# Tuning an antibody against ThiS, mutation by mutation

ThiS is a small sulfur-carrier protein used in thiamine biosynthesis, and our target comes from Bacillales. The site takes in strands, nearby loops, a bit of helix and the glycine-rich C-terminal tail.

Target sequence: MNLIINGKTVTFGDEIETVEHLLQAQNLHERVVIVELNKNILQKEEHSDACLKDGDILEVVSFVGGG

Starting antibody Fv: VH: QVQLVQSGAEVKKPGSSVKVSCKASGGTIYNYLVSWVRQAPGQGLEWMGWIIQIKGITNYAQKFQGRVIITADESSNTAYMELNSLKSEDTAVYYCAKEDYYDADDDYDDDEEPKIIWGQGTMVTVSS VL: DIVLTQTPLSLPVSLGDQASISCRSSQSFVDGNGDNLLHWYLQKPGQSPKLLIYKASKRASGVPDRFSGSGSGTDFTLKISRVEAEDLGVYFCSQVYDPARSTFGAGTKLELK

A model of the two together, with the target as the first chain:
């Protein structure tokens, strides 16, 4: 599966099915992050149910300050 | 150094709209997080939302969803917050603030001190 | 949403006093490193907020060492060892939580007796 993450193509195997799986594989699951999947901002509780498909476009960002 | 300069104070009638500007000088806003926070007289701060213009991402507080529009214009180096259907409880000082964000897959220092630059604030008074 | 409760809401002091301000969070939130994204700001009259303490206990650049932050979980404290005139104003705690939202305490006004 090929995903576009922050403007870069990244390849994953079949074990990555959801946004939560992606965040865990990238060691991001406990960080304060914003995930936008195909122009939709996801709430944290949506990550486990948000399914990924080939060619999906994600923006995943973090920050330290006030937001 | 970067400074944020906001538009002047406004007096508005209930039911109207206001659009506050936040212009950066000494740097850009296009590739930064720009947030909007308000403070009613004698009260605490209330987060309204933010924009990351280069990524096309906006995030709004639930309370303001449907009434607030946060935008930015790269060519004028200016961010905007528009609040519609004004009510008297919208009387407040409105602040913009700029800070760094990081792509989550980039290597960065999580212990880094937040570098937040605030605008001077814009008083919006809503009265009949 | 996380609610931050500050106590006291008003703290009258004399110059040179020690001051202590409490912030209690309705629930704990930590980043992947286990750090609380709980910050302290000072707002002087007619000015925008200025960061004093970040991640509960770290002093921001240029903040005097008479300011210290402590706490974890849901209970946080800001202390000023010897209040100076420049320290007067309103102190806010804030917490960043998912998805990158902020909440603020109601503020504690540090004022002269």
């Amino acid at each position: 599966m090929n995903l576009i993450i922050n403007g870069k193509t990244v390849t994953f195997g079949d074990e990555i099915e959801t946004v939560e799986h992606l965040l865990q594989a990238q060691n991001l699951h406990e960080r304060v992050v914003i995930v936008e999947l195909n122009k939709n901002i996801l709430q944290k509780e949506e990550h486990s149910d948000a399914c990924l498909k080939d060619g999906d476009i994600l923006e995943v960002v973090s920050f330290v300050g006030g937001g | 150094q970067v400074q944020l300069v906001q538009s002047g104070a406004e007096v508005k009638k209930p039911g109207s709209s206001v659009k506050v500007s936040c212009k950066a000088s000494g740097g850009t806003i296009y590739n930064y997080l720009v947030s909007w926070v308000r403070q009613a007289p004698g009260q605490g701060l209330e987060w309204m939302g933010w924009i990351i213009q280069i990524k096309g991402i906006t995030n709004y507080a639930q309370k303001f969803q449907g009434r607030v529009i946060i935008t930015a214009d790269e060519s004028s180096n200016t961010a905007y917050m528009e609040l519609n259907s004004l009510k008297s409880e919208d009387t407040a000082v409105y602040y913009c603030a700029k800070e760094d964000y990081y792509d989550a897959d980039d290597d960065y220092d999580d212990d880094e001190e937040p570098k937040i630059i605030w605008g001077q604030g814009t008083m919006v008074t809503v009265s009949s | 949403d996380i609610v931050l409760t500050q106590t006291p809401l008003s703290l009258p002091v004399s110059l040179g006093d020690q001051a202590s301000i409490s912030c209690r969070s309705s629930q704990s939130f930590v980043d992947g490193n286990g750090d609380n994204l709980l910050h302290w700001y000072l707002q002087k009259p007619g000015q925008s907020p200025k960061l004093l303490i970040y991640k509960a206990s770290k002093r921001a650049s240029g903040v005097p060492d008479r300011f210290s932050g402590s706490g974890s979980g849901t209970d946080f404290t800001l202390k000023i060892s010897r209040v100076e005139a420049e320290d007067l104003g309103v102190y806010f705690c804030s917490q960043v939580y998912d998805p990158a939202r902020s909440t603020f305490g109601a503020g504690t006004k540090l004022e002269l007796k």

Numbering runs sequentially along each chain, without an antibody numbering scheme. Residues labelled heavy-chain or light-chain are the antibody's, as are all mutated positions. Every structure and outcome here is computed, not measured. Each variant is built on, and compared with, the best design so far.

## 1. Does light-chain Pro99Leu weaken or strengthen binding?

Result: It strengthens predicted binding. In CDR-L3, the proline rests against the target's polar Gln43. Leucine instead reaches the target's Val32, Ile34, Ser62 and Phe63. That patch is mostly hydrophobic, so covering it with a branched, nonpolar side chain probably explains the gain. This variant becomes the best design so far.

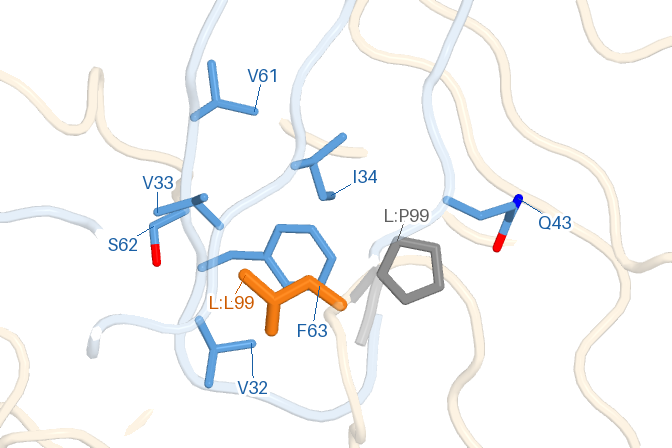
Light-chain Pro99Leu, with the old side chain gray, the new one orange and target residues, including Val32, Ile34, Gln43 and Phe63, blue. Throughout, dashed lines are the polar contacts of just the one model drawn; a bond that most other predictions lack is treated as absent in the text.

## 2. Does light-chain Tyr97Phe reduce affinity?

Result: No, predicted affinity stays about the same. This CDR-L3 tyrosine only grazes the target's Val32, and phenylalanine only grazes Phe63. Some neighbouring contacts reshuffle, but the hydroxyl appears dispensable here. Tyrosine stays.

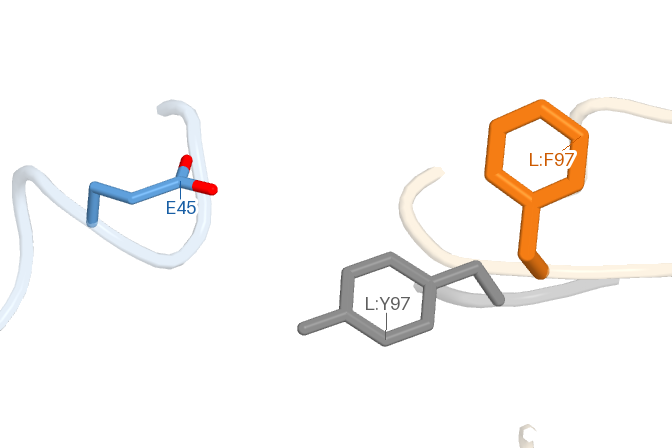
Light-chain Tyr97Phe near the target's Glu45.

## 3. Is heavy-chain Lys55Asn a neutral change?

Result: No, it's predicted to be detrimental. The CDR-H2 lysine lies against the target's Val61 and forms a salt bridge with its Glu59. Asparagine keeps the Val61 contact but offers Glu59 an uncharged hydrogen bond, and the antibody shifts on the target. Losing the charge pair is a likely cause, and lysine stays.

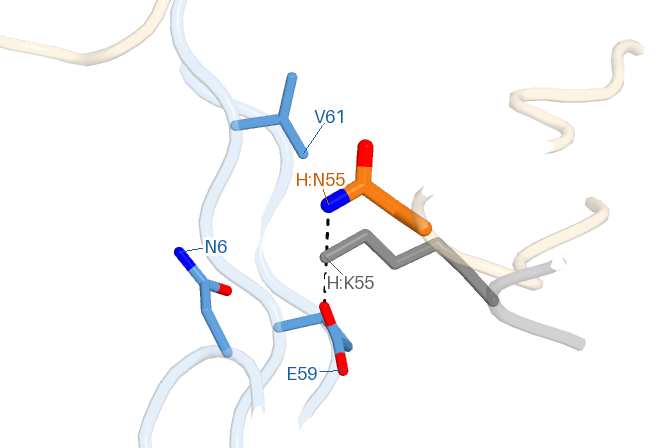
Heavy-chain Lys55Asn with the target's Asn6, Glu59 and Val61.

## 4. Does heavy-chain Leu33Ser weaken or strengthen binding?

Result: Neither; predicted binding is steady. Leucine in CDR-H1 touches the target's Phe63 and Gly67, while the smaller serine reaches just Phe63. Hydrophobic bulk seems to matter little at this position, and the mutation isn't carried forward.

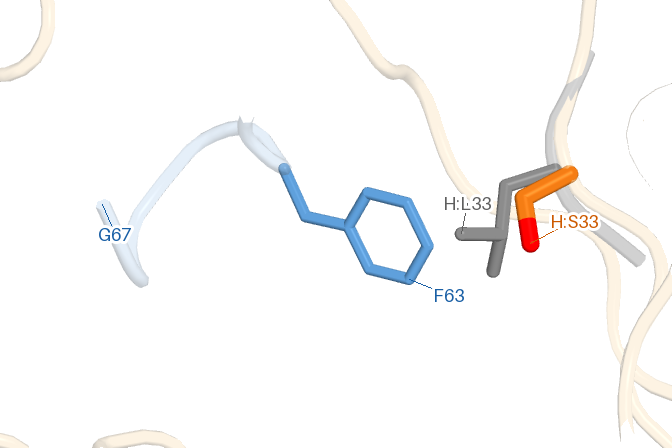
Heavy-chain Leu33Ser beside the target's Phe63 and Gly67.

## 5. Does heavy-chain Asp100Lys reduce affinity?

Result: No, it raises predicted affinity. Both the old and new CDR-H3 side chains merely brush the target's Phe63, so direct contacts don't explain why. Heavy-chain Tyr108 does settle against the target's Ser62, and light-chain Leu99 against its Gly66, suggesting an indirect effect. Lysine joins the best design so far.

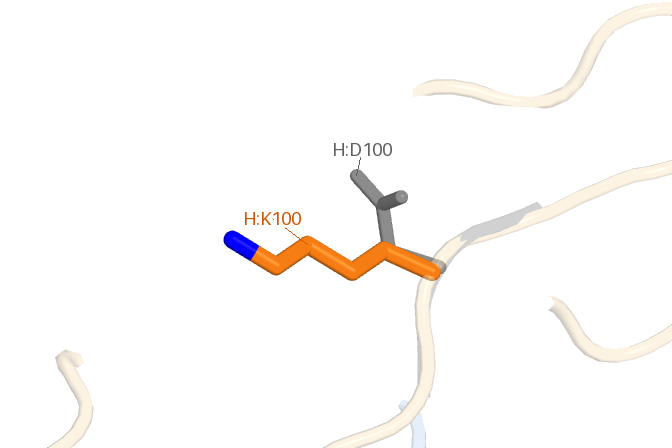
Heavy-chain Asp100Lys, with no target residue close enough to draw.

## 6. Are heavy-chain Ile57Met, Glu99Arg and Ala104Asp neutral together?

Result: No, they're predicted to be beneficial. In CDR-H2, methionine covers the same target residues as isoleucine: Glu36, Ile41 and Glu59. In CDR-H3, Glu99 had hydrogen-bonded to the backbone of the target's tail, whereas arginine leans on its last residue, Gly67. Ala104 had nestled against the target's Leu28 and Val60, whereas aspartate hardly reaches Arg31.

The antibody shifts, and heavy-chain Asp105 gains a salt bridge with that target arginine. This rearrangement may outweigh the lost contacts, but the variant can't tell us which mutation deserves credit. All three are carried forward.

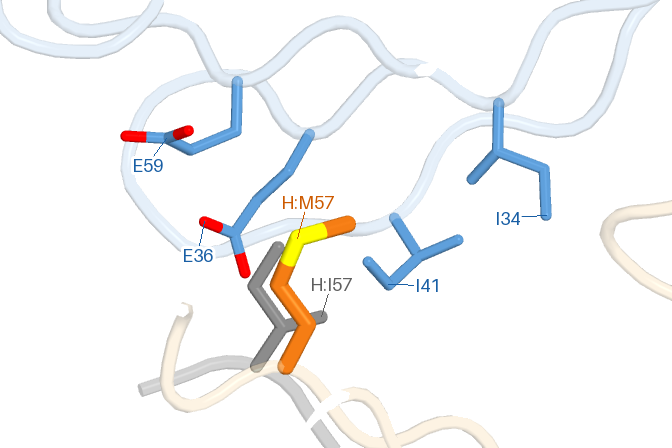
Heavy-chain Ile57Met with the target's Ile34, Glu36, Ile41 and Glu59.

## 7. Do light-chain Val96Leu, Ala100Arg and Arg101Lys weaken or strengthen binding?

Result: They weaken predicted binding. All three sit in CDR-L3. Position 96 moves from the target's Gly66 to Gly67, position 100 leaves Ile34 for Gln43, and position 101 gives up Gln43 without finding a steady partner. A long, charged arginine is plausibly a poor replacement for alanine beside a hydrophobic residue, though any of the mutations could contribute. None is kept.

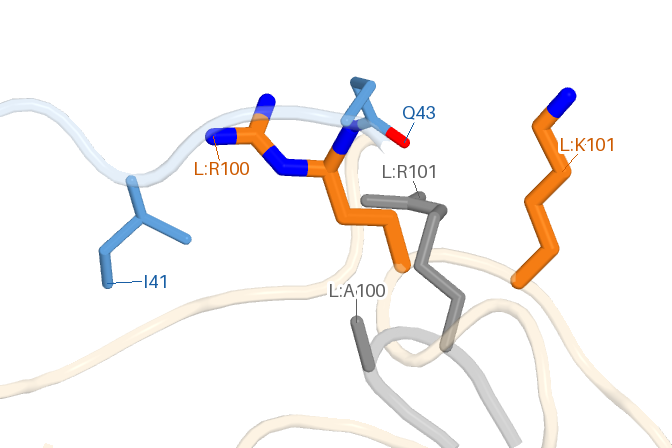
Light-chain Ala100Arg and Arg101Lys near the target's Ile41 and Gln43, with the old antibody laid onto the new pose.

## 8. Does heavy-chain Asp110Arg reduce affinity?

Result: No, predicted affinity holds about level. By now this CDR-H3 aspartate only skims the target's Gly65. Arginine makes a backbone-to-backbone hydrogen bond there, which doesn't use its charge, while light-chain Ala100 loses the target's Ile34. The changes may offset each other, and aspartate stays.

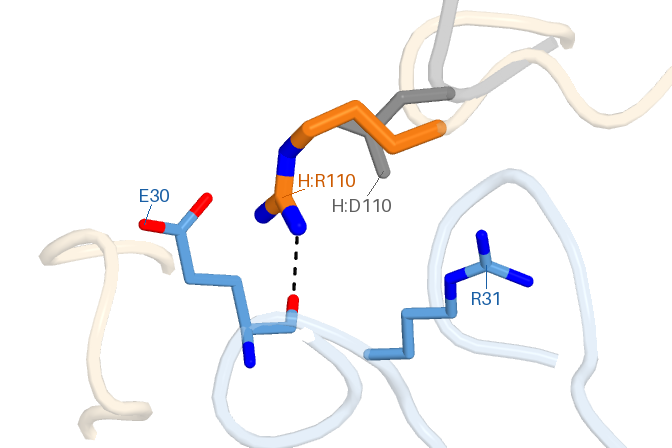
Heavy-chain Asp110Arg near the target's Glu30 and Arg31.

## 9. Is light-chain Asp98Gln a neutral change?

Result: No, it's expected to hurt binding. The CDR-L3 aspartate sits against the target's Gln43 and Lys44 and hydrogen-bonds to the Lys44 backbone. Glutamine keeps that bond and adds another to Glu45, but loses the snug fit. Heavy-chain Trp50 and Asn59 also come away from the target's Ile41. A short, negative side chain may simply suit the lysine's neighbourhood better, and aspartate remains.

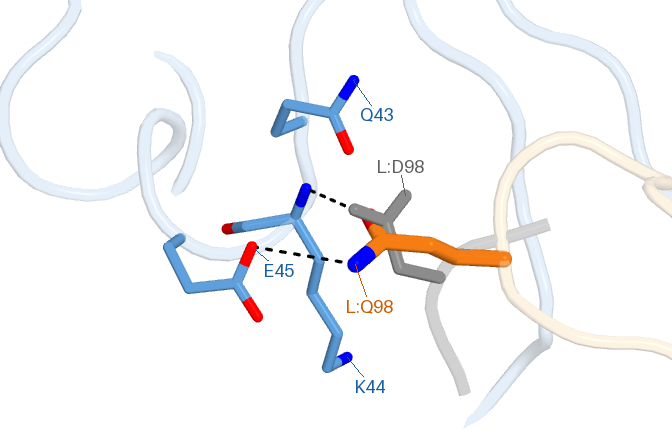
Light-chain Asp98Gln beside the target's Gln43, Lys44 and Glu45.

## 10. Does light-chain Asn33Ser weaken or strengthen binding?

Result: Neither; modelled binding changes little. Asparagine in CDR-L1 touches the target's Glu30 and hydrogen-bonds to its backbone. Serine keeps the contact without the bond, suggesting that this bond contributes little. The best design so far is unchanged.

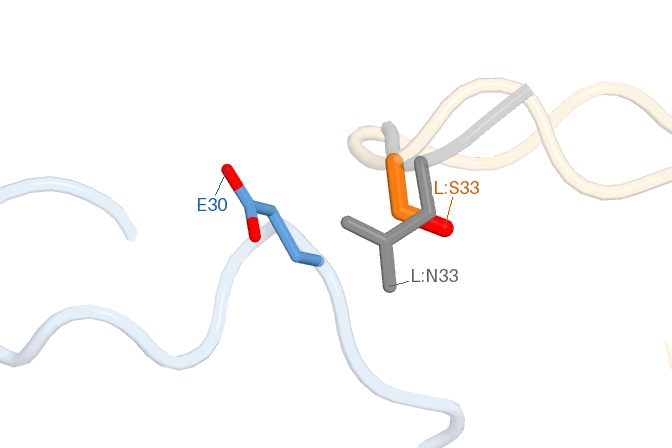
Light-chain Asn33Ser beside the target's Glu30.

## 11. Does heavy-chain Lys100Arg with light-chain Val96Leu and Leu99Tyr reduce affinity?

Result: Yes, predicted affinity falls sharply. Heavy-chain position 100 stays on the margin, and light-chain Leu96 keeps the target's Gly66 while adding Val32. The conspicuous change is at light-chain 99, where tyrosine abandons the target's Val32, Ile34, Phe63 and Gly67 for Ile41, Leu42 and Gln43. Its ring may not fit where leucine did, although this combination can't isolate the cause. All three are dropped.

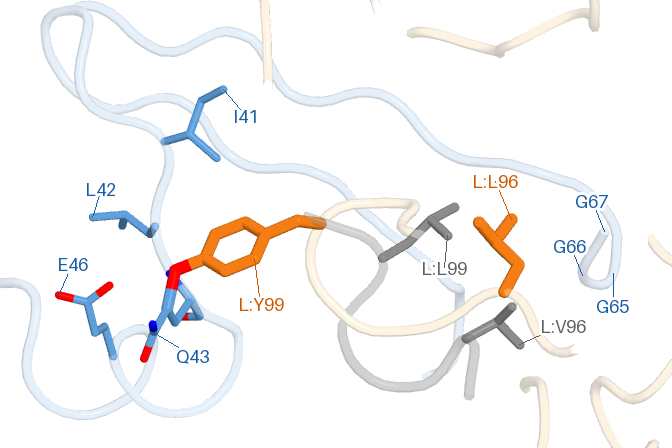
Light-chain Leu99Tyr and Val96Leu with the target's Ile41, Leu42, Gln43 and tail glycines.

## 12. Is light-chain Leu99Gln a neutral change?

Result: No, it's predicted to be highly detrimental. Glutamine also leaves the hydrophobic patch, settling against the target's Ile41 and Gln43 and hydrogen-bonding to Gln43 and the Leu42 backbone. Those polar contacts apparently can't replace the nonpolar fit. Proline, tyrosine and glutamine all end up by Gln43; of the residues tried, only leucine occupies the patch, and it stays.

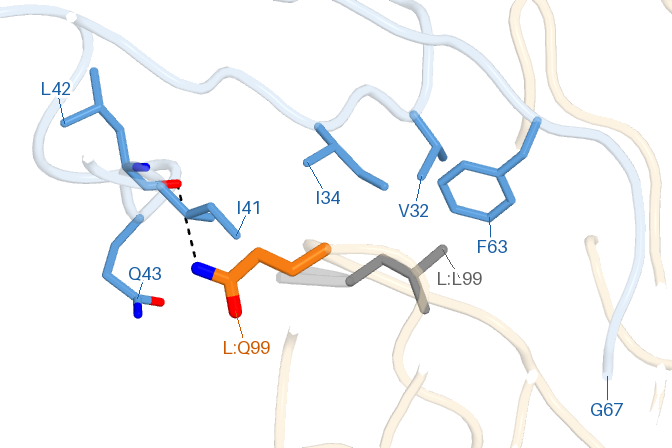
Light-chain Leu99Gln among the target's Val32, Ile34, Ile41, Leu42, Gln43 and Phe63.

## 13. Do heavy-chain Gly56Asn, Asn59Asp and Asp105Asn weaken or strengthen binding?

Result: They greatly weaken predicted binding. In CDR-H2, position 56 loses its backbone hydrogen bond to the target's Lys39 and position 59 loses Ile41, with neither finding a lasting replacement. In CDR-H3, Asn105 trades the salt bridge with the target's Arg31 for a hydrogen bond to the Gln26 backbone. Each loss is a plausible cost, and we can't apportion the blame. The variant is set aside.

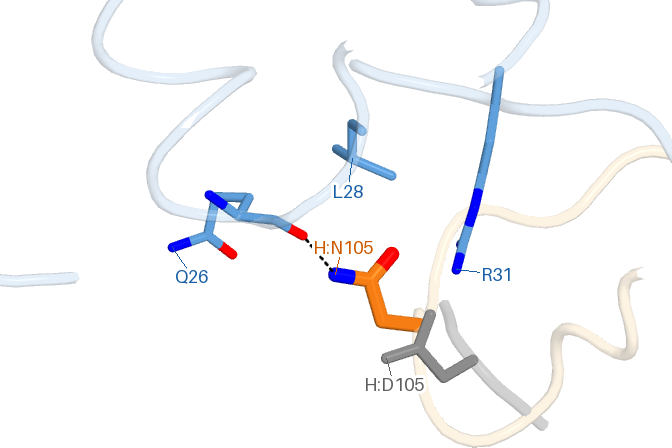
Heavy-chain Asp105Asn with the target's Gln26, Leu28 and Arg31.

## 14. Do light-chain Asp31Gln, Gly32Arg and Tyr97His reduce affinity?

Result: Yes, computed affinity drops a long way. In CDR-L1, position 31 stays peripheral, while Arg32 presses against the target's His29 and Glu30, which glycine only brushed. In CDR-L3, Tyr97 now rests on the target's Lys44, a contact histidine loses. Heavy-chain Trp50 and Asn59 slip off the target's Ile41 too, so the damage may come from reseating the whole interface. None of these mutations is kept.

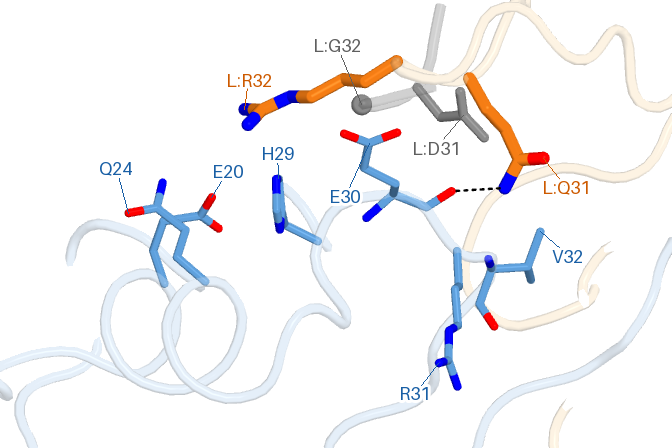
Light-chain Gly32Arg and Asp31Gln near the target's His29, Glu30, Arg31 and Val32.

## 15. Is heavy-chain Lys100Asp a neutral change?

Result: Yes, it's predicted to be about neutral. Either side chain makes only glancing contact with the target's Ser62 and Phe63. This undoes the mutation from variant 5, so that earlier gain may have depended on surroundings that have since changed. Lysine stays, with little evidence that its charge is needed.

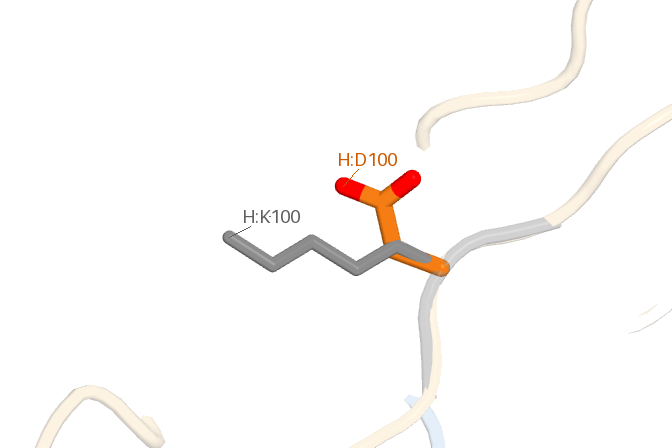
Heavy-chain Lys100Asp, with no target residue near enough to show.

## 16. Does heavy-chain Asp109Ile with light-chain Leu37Ile and Lys55Thr weaken or strengthen binding?

Result: It weakens predicted binding substantially. Heavy-chain position 109 just grazes the target's Val64 either way. In CDR-L1, Ile37 leaves the target's Val32 for Gly66, and in CDR-L2 the short Thr55 scarcely reaches Gly65, where lysine had rested. Heavy-chain contacts with the target's Ile41 are lost as well. A poorer fit around Val32 and the tail may be responsible, but no single mutation is isolated, and all are discarded.

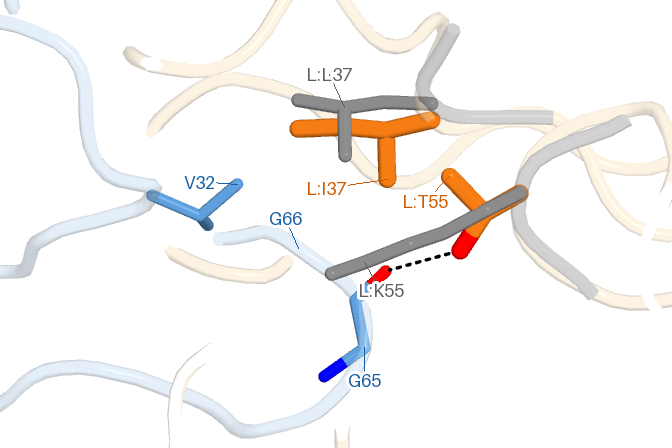
Light-chain Leu37Ile and Lys55Thr with the target's Val32, Gly65 and Gly66, with the old antibody laid onto the new pose.

## 17. Does heavy-chain Asp104Ala reduce affinity?

Result: Yes, it greatly reduces predicted affinity. Aspartate hardly touches the target's Arg31, while alanine regains the target's Leu28 and Val60, including a backbone hydrogen bond to Val60. However, heavy-chain Asp105 loses its salt bridge with the target's Arg31, and heavy-chain Asp103 comes close to the target's like-charged Glu59.

This reversal isolates one mutation from variant 6 and shows that Asp104 matters in this background. It probably works by favoring a CDR-H3 arrangement that places its neighbours well. Aspartate stays.

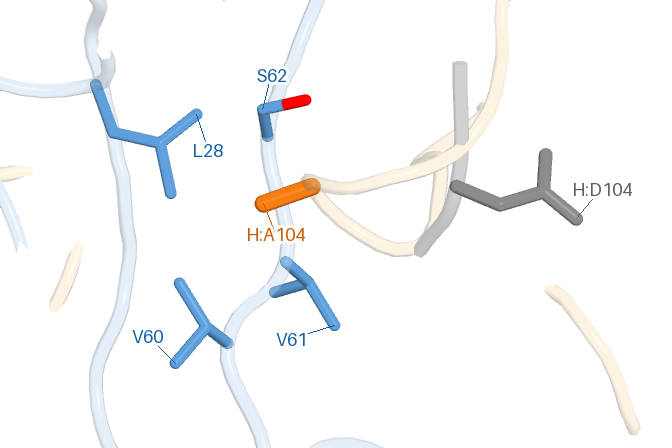
Heavy-chain Asp104Ala with the target's Leu28, Val60, Val61 and Ser62, with the old antibody laid onto the new pose.

## The final design

The best design overall is variant 6, carrying light-chain Pro99Leu and heavy-chain Ile57Met, Glu99Arg, Asp100Lys and Ala104Asp. It is predicted to bind far better than the starting antibody, and its interface is modelled with confidence.

Final sequence: VH: QVQLVQSGAEVKKPGSSVKVSCKASGGTIYNYLVSWVRQAPGQGLEWMGWIIQIKGMTNYAQKFQGRVIITADESSNTAYMELNSLKSEDTAVYYCAKRKYYDDDDDYDDDEEPKIIWGQGTMVTVSS VL: DIVLTQTPLSLPVSLGDQASISCRSSQSFVDGNGDNLLHWYLQKPGQSPKLLIYKASKRASGVPDRFSGSGSGTDFTLKISRVEAEDLGVYFCSQVYDLARSTFGAGTKLELK

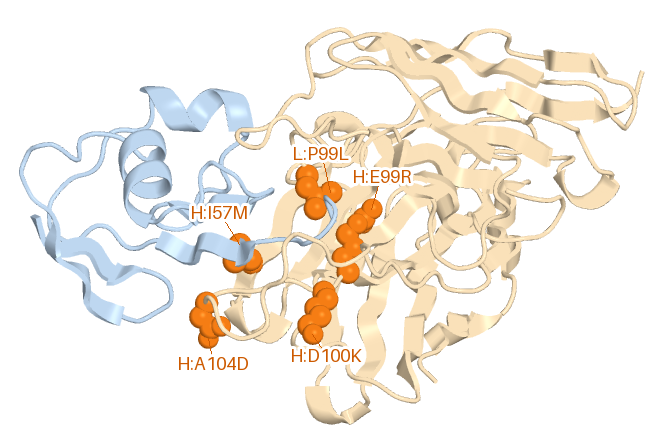
The final complex, with the target pale blue, the antibody pale orange and side chains that differ from the start shown as orange spheres.

## What ThiS wants from a binder

The predictions favor a branched, nonpolar side chain on the target's Val32, Ile34 and Phe63, supplied here by light-chain Leu99. They also favor keeping heavy-chain Trp50, Met57 and Asn59 around the target's Ile41, since contacts there fade in many weaker variants.

Around that core, they favor complementary charges: heavy-chain Lys55 for the target's Glu59, light-chain Asp98 beside its Lys44, and heavy-chain Asp105 for its Arg31, apparently supported by Asp104. The target's tail is held by close packing and backbone hydrogen bonds, involving heavy-chain Arg99, Glu112 and Pro114 and light-chain His39, though their individual contributions are untested. Heavy-chain positions 33, 100 and 110 and light-chain 33 look tolerant of the changes tried.

The predictions argue against a polar side chain at light-chain 99, against swapping heavy-chain Lys55 or light-chain Asp98 for neutral amides, and against alanine at heavy-chain 104, where a closer local fit comes with a poorer interface overall.